# Reshaping a minibinder against an AbiEii/AbiGii family nucleotidyl transferase

A loop proline, with three hydrophobic binder side chains gathered around it, marks this site on a nucleotidyl transferase AbiEii/AbiGii toxin family protein from Thermoleophilia.

Target sequence: MTLQEKLLELHRALATGGIAHAFGGAIALAYWTLDPRGTSDIDVNVFVPAGDASQALRALPQGVDQPAGTLETIARDAQIRLWWEETPVDLFFDAVPVHAAAARNRREVPFEGERIPVLGPTELAVFKAMVDRTRDWADIEAMIAAGTLDTDAARATLRTMLTDDDERFARLDEATRRAAR

Starting 66-residue minibinder: SYQIGDKTLIGGIKPDEDDPEKLFSVAALIDGKTKTILSLSEYSEEVDSEAQLDEFLERVKDKINR

Structure prediction before any mutation:
Amino acid sequence: MTLQEKLLELHRALATGGIAHAFGGAIALAYWTLDPRGTSDIDVNVFVPAGDASQALRALPQGVDQPAGTLETIARDAQIRLWWEETPVDLFFDAVPVHAAAARNRREVPFEGERIPVLGPTELAVFKAMVDRTRDWADIEAMIAAGTLDTDAARATLRTMLTDDDERFARLDEATRRAAR
Amino acid sequence: SYQIGDKTLIGGIKPDEDDPEKLFSVAALIDGKTKTILSLSEYSEEVDSEAQLDEFLERVKDKINR
């Protein structure tokens, strides 16, 4: 199966199970930068509490391997990497208030002749700012340049998560300035 | 980039975000007026070289025209 076929099967399985979700990572980023990306991973936010992941796990396609301890890892970390053959499937579960905003603000986008839910640009940018790698800030800059990211909304969300003196506020200002050039 | 009526097909060779030795042919169809993606053909078609891009883009164009 191709990555695209695996993604669609995962989407259909979660939807059939009544499990709210949104794809993130490179898939979502392509829509908000207007720039397709190379990836071999599927990143998905599964909008259920990390302590209550069992119904979401039961909804997953058979091809997604679930080793012993999967549920315990999710309860501890609010995330897990599972494998669909050679394809990593990174699942992220609700642990903090921004996840509720991510569920509300997710967008339906066209994908391979269907529509799939992806993270909206605000929460995608917030998650990237929390990871805080150089490439994440380049991605944020690209979203600003494409006109898809409301930087005031992203800043407001970060203020609920970080102390006022966090250097990431200056990084967001710098990304905004670079995108305007 | 490649124009298809009022739309633009963009594509290229992109490395994997986590493994720079993995290369992919990727493409997206963009509505230039609304600046939205109309189709994302992220065929994670791992490739050995840039020589495979043109055939990939022809397959994408054929799929778009269906």

That proline is target P36, covered by binder I10, V26 and A28. Along the same target loop, binder K14 pairs with D35, binder E17 hydrogen-bonds to G38, and binder F24 lies across G38, T39 and S40. The binder's fourth strand meets target Y31, L34 and F111.

All structures and binding effects here are computed, not measured. Each variant is built on and compared with the incumbent, the best design so far.

## V26→Q

With V26→Q, computed binding goes down sharply. The valine, on the binder's third strand, rests against target P36, and the variant has no reliable pose. A longer, polar side chain probably fits poorly against the proline ring.

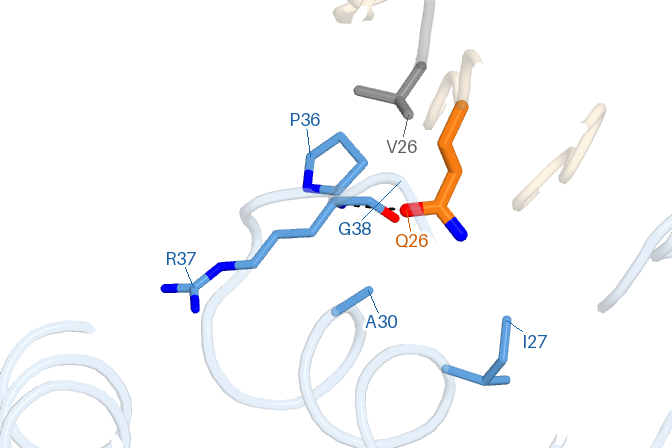
V26→Q near target P36, with the old side chain gray, the new one orange and target residues blue. These views use one predicted model apiece and draw its polar contacts as dashes; the description keeps to bonds found in a majority of the models.

## K63→R

K63→R leaves predicted affinity about the same. Either side chain forms a salt bridge from the binder's helix to target E112, so the incumbent keeps its lysine.

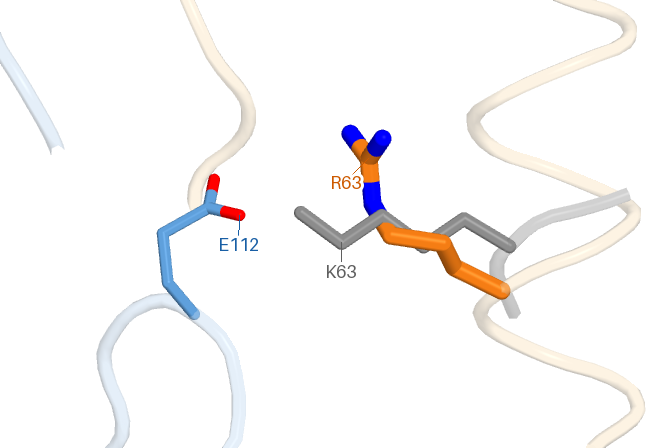
K63→R beside target E112.

## D18→Y, I37→D and L38→I

Together, D18→Y, I37→D and L38→I are predicted to be severely damaging. Binder D18 ordinarily pairs with target R135, I37 covers target Y31 and L34, and L38 grazes target P110. Losing the salt bridge or hydrophobic cover could matter, but no dependable pose emerges and the effects cannot be separated.

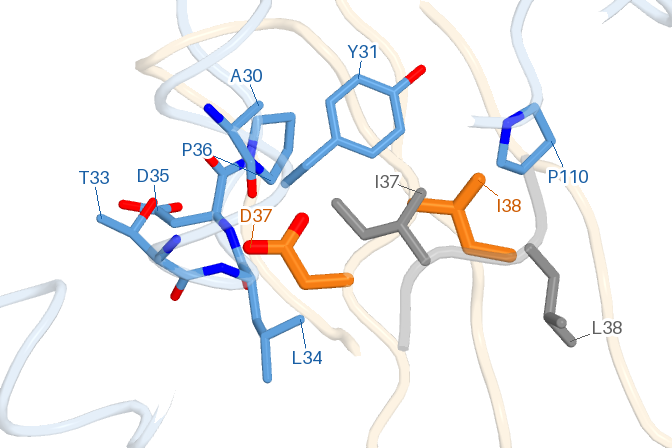
I37→D and L38→I laid onto the incumbent's pose, near target Y31, L34 and P110.

## K14→Y

K14→Y gives a far poorer predicted binder, with uncertain placement. The second-strand lysine makes a salt bridge to target D35 and a hydrogen bond to the backbone of target P36. A bulky, neutral ring probably cannot reproduce that arrangement.

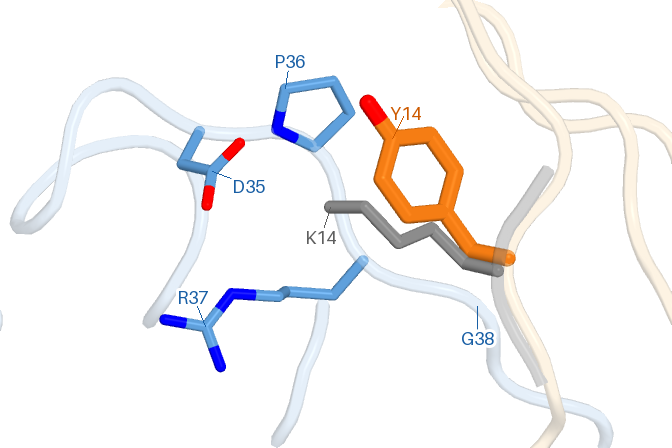
K14→Y beside target D35 and P36.

## K14→R, K35→M and E46→D

Predicted affinity increases with K14→R, K35→M and E46→D, and all three enter the incumbent. Arginine preserves both links to target D35 and P36. Where binder K35 only brushes target L34, methionine settles against A30, Y31 and L34, a plausible gain on this hydrophobic patch. Binder position 46 makes no stable contact either way.

The pose also shifts: binder K33 reaches target G147, while binder L40 leaves target A30 and Y31. No single replacement can take the credit.

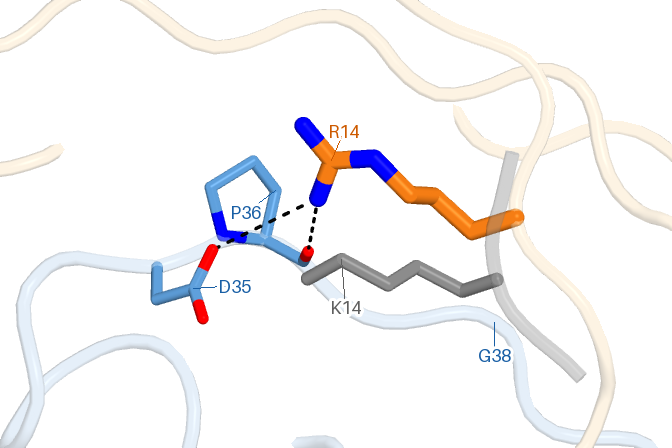
K14→R beside target D35, P36 and G38.

## K7→F, I37→D and S41→V

The combination of K7→F, I37→D and S41→V is computed to be favorable and is carried forward. Binder position 7 stays off the target, and V41 sits more fully against target Q4 than serine does.

Binder D37 gives up the isoleucine's contacts with target Y31 and F111 and its backbone bonds to P110 and E112. However, binder L38 takes over all of these except the P110 bond. The strand seems to rearrange so that leucine supplies the hydrophobic cover.

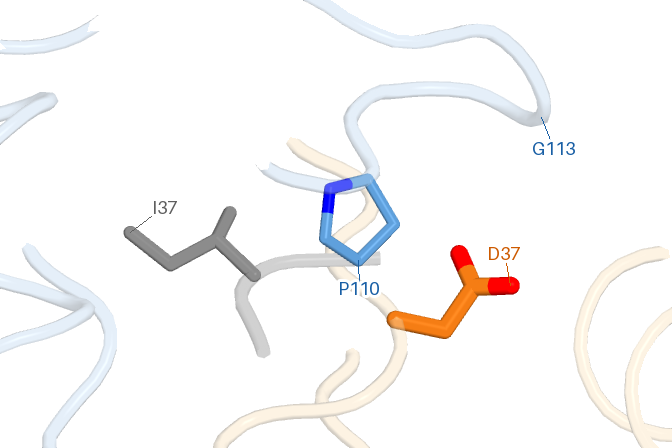
I37→D near target P110 and G113, with the old binder laid onto the new pose.

## F7→K, M35→K and D37→I

Computed binding goes down steeply with F7→K, M35→K and D37→I. Binder position 7 still has no steady partner. In a shifted pose, binder K35 retains only target L34, I37 occupies target A30, Y31 and L34, and L38 loses target Y31 and F111. This suggests that the patch prefers the M35 and L38 arrangement, which the incumbent keeps.

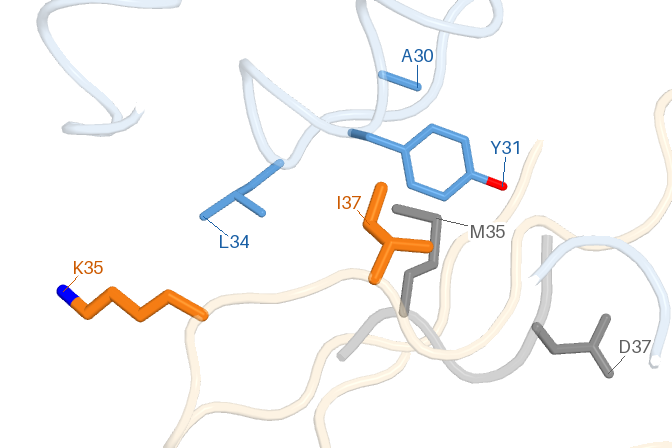
M35→K and D37→I near target A30, Y31 and L34, with the old binder laid onto the new pose.

## G11→H

G11→H is predicted to be advantageous and joins the incumbent. Neither residue touches the target consistently, but binder P15 gains a backbone hydrogen bond with target G38. Replacing a flexible glycine may steady the second strand, helping indirectly.

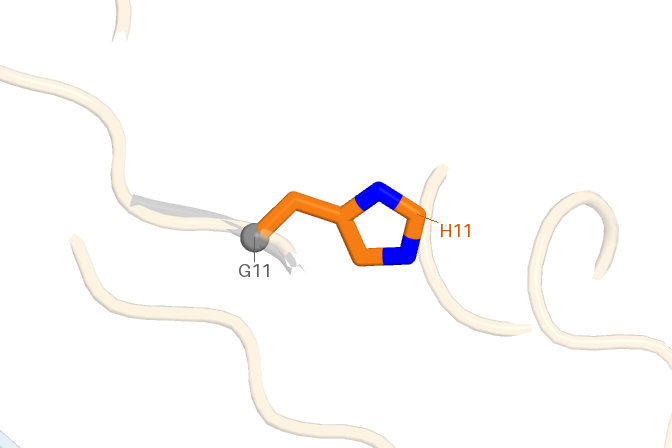
G11→H, with no target residue close enough to draw.

## E17→P, E21→S and T36→I

Predicted affinity decreases greatly with E17→P, E21→S and T36→I, and no convincing pose remains. In the incumbent, binder E17 makes a salt bridge to target R37 and a backbone bond to G38. Binder E21 has no steady contact and T36 only skims target P110, so suspicion falls on the proline, without proof.

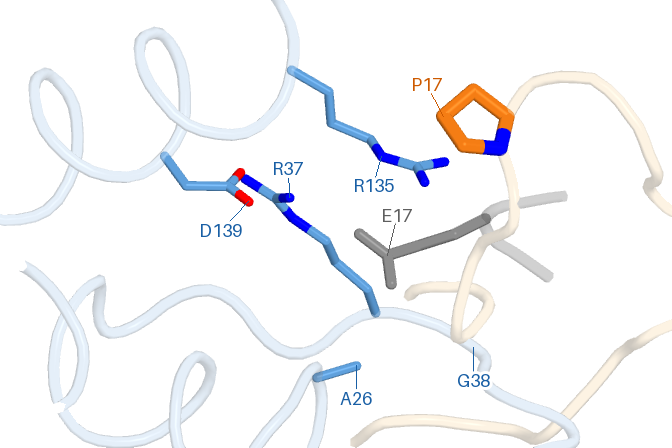
E17→P from the combined variant, laid onto the incumbent's pose near target R37 and G38.

## E17→P

Alone, E17→P is computed to be strongly unfavorable, again without a trustworthy pose. This replacement is therefore enough to cause a large loss. Proline lacks an amide hydrogen and restricts the backbone, which may disrupt pairing with target G38.

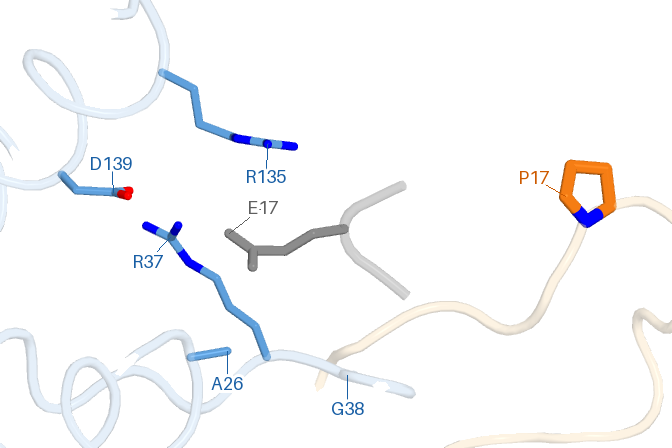
E17→P laid onto the incumbent's pose, near target R37, G38 and D139.

## I10→Q, E17→G and F24→L

I10→Q, E17→G and F24→L yield a much poorer predicted binder that cannot be placed reliably. All three original residues touch the target loop between P36 and S40. Added polarity at binder position 10, flexibility at 17 and the missing ring at 24 could each contribute.

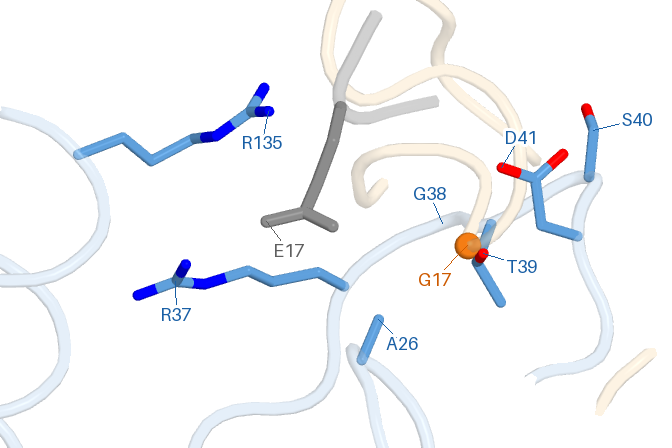
E17→G laid onto the incumbent's pose, near target R37, G38, T39 and S40.

## E21→S

E21→S is predicted to be tolerated, with no clear gain. Neither side chain at this binder loop position engages the target steadily, and the incumbent is unchanged.

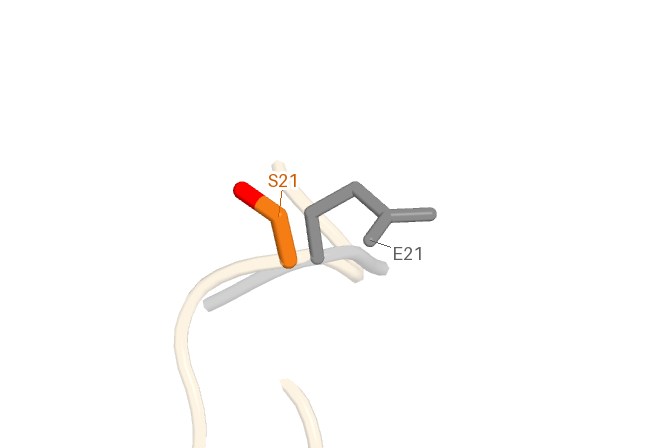
E21→S, with no target residue within drawing range.

## R14→T, E17→Q and D37→G

Computed binding holds roughly level with R14→T, E17→Q and D37→G, which are not adopted. The salt bridges to target D35 and R37 disappear, but binder T14 and Q17 both lean on R37, and Q17 keeps the backbone bond to target G38. Binder G37, like the aspartate, hardly meets the target.

Elsewhere, binder M35 gains target P36 as I10 loses it, and binder R59 pairs with target E112. Such gains may offset the lost charge pairs.

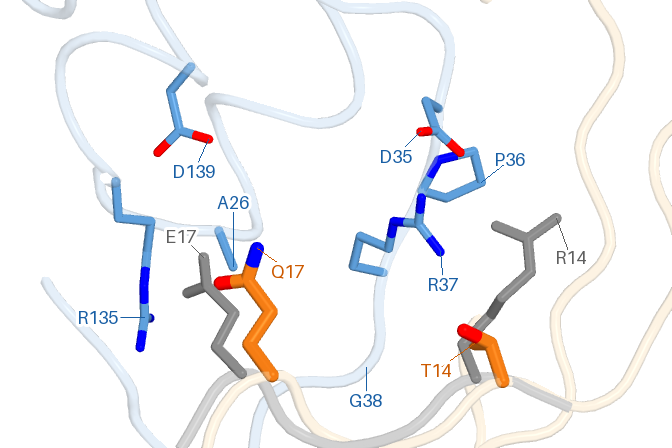
R14→T and E17→Q near target D35, R37 and G38.

## P15→V, I30→A and E42→D

P15→V, I30→A and E42→D are predicted to be highly damaging, leaving the pose in doubt. Binder P15 bonds through its backbone to target G38, I30 touches target L34, and E42 lies against target T2 and L3. A freer backbone or either shortened side chain might be responsible.

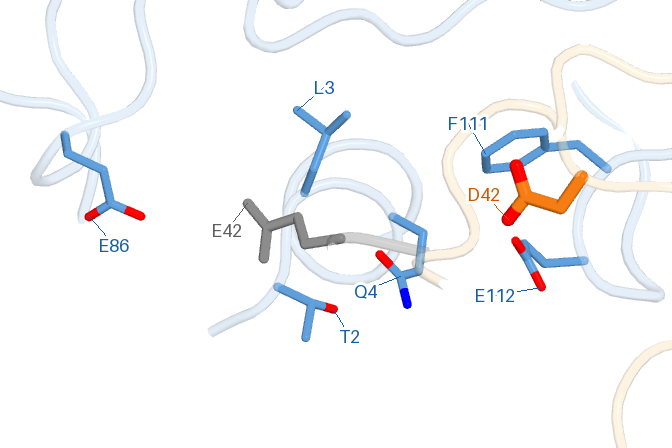
E42→D laid onto the incumbent's pose, near target T2, L3 and E86.

## E17→R, F24→P and V26→A

With E17→R, F24→P and V26→A, predicted affinity decreases drastically. Without a credible pose, the reasons are conjecture: arginine may repel target R37, proline may distort the binder's third strand, and alanine offers target P36 less surface.

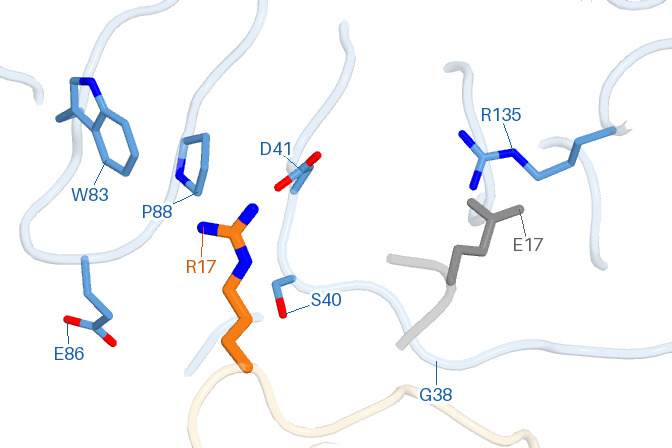
E17→R laid onto the incumbent's pose, near target G38, D41 and R135.

## T36→I

T36→I is computed to be about neutral, so threonine stays. Both side chains merely graze target P110. New polar links from binder D37 and R59 around target E112 bring no net benefit, perhaps because binder M35 loses target A30.

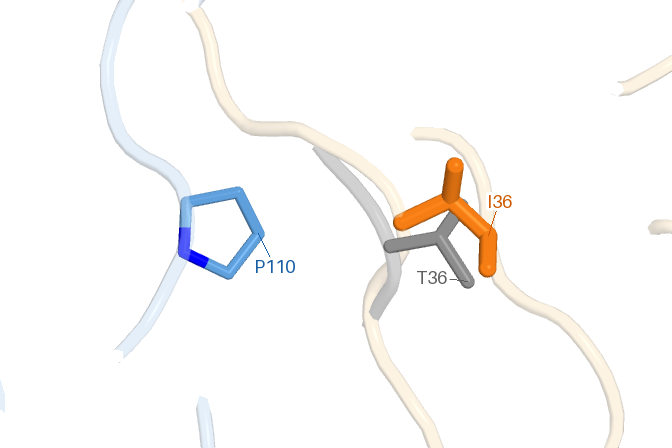
T36→I beside target P110.

## K22→E

Computed binding goes far down with K22→E, and the pose becomes uncertain. The binder's lysine scarcely reaches target S40, so direct contacts do not explain the loss. Extra negative charge might unsettle an already acidic binder loop.

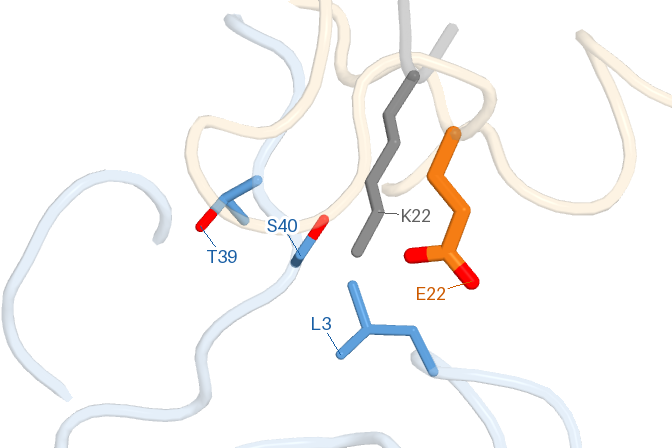
K22→E laid onto the incumbent's pose, near target L3, T39 and S40.

## E42→L

E42→L makes a far poorer predicted binder, despite removing a like charge near target E86. Leucine contacts target F111 instead of T2 and L3, and the backbone bonds from binder P15 to target G38 and binder L40 to target E112 vanish. The new contact may pull the interface out of alignment.

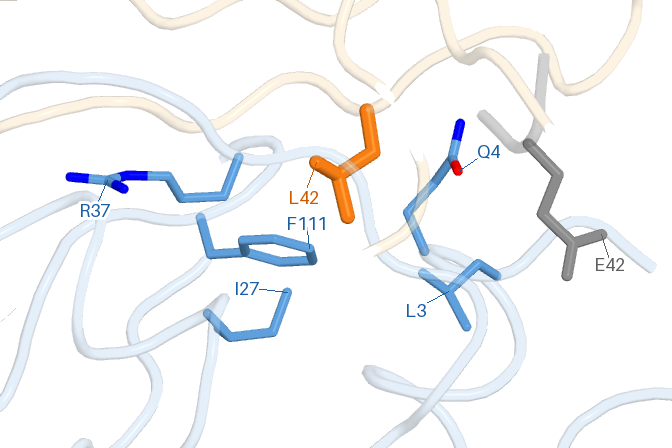
E42→L near target L3, Q4 and F111, with the old binder laid onto the new pose.

## The final design

The best design is the incumbent established by G11→H, which also carries K7→F, K14→R, K35→M, I37→D, S41→V and E46→D. It is a far better predicted binder than the start, with a confidently modelled interface.

Final sequence: SYQIGDFTLIHGIRPDEDDPEKLFSVAALIDGKTMTDLSLVEYSEDVDSEAQLDEFLERVKDKINR

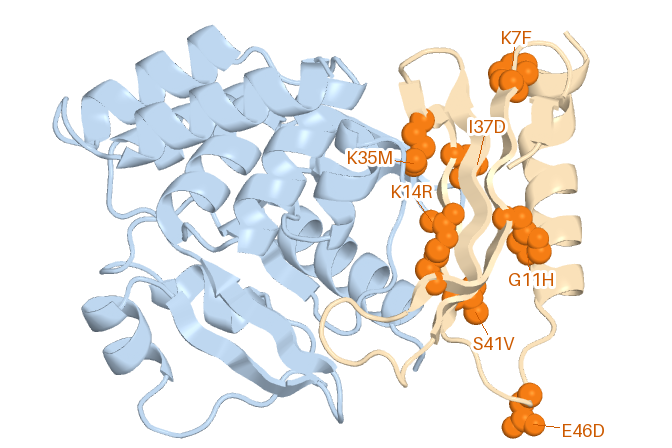
The final complex, with the target pale blue, the binder pale orange and side chains that differ from the start as orange spheres.

## What this target wants

The predictions favor hydrophobic cover combined with backbone pairing. Binder V26, I10, A28 and L38 surround target P36, while binder I30, M35 and L38 cover the patch formed by target A30, Y31, L34 and F111. The aromatic binder F24 lies along the target loop. Backbone bonds join binder positions 15 and 17 to target G38, and 38 and 40 to target E112.

Arginine at binder position 14 and glutamate at 17 complement nearby target charges, although threonine and glutamine are tolerated in one combination. Histidine is preferred to glycine at 11, and positions 21, 36 and 63 allow some latitude. The predictions argue against glutamine at 26, tyrosine at 14, proline at 17, glutamate at 22 and leucine at 42, each of which alone sharply lowers computed binding.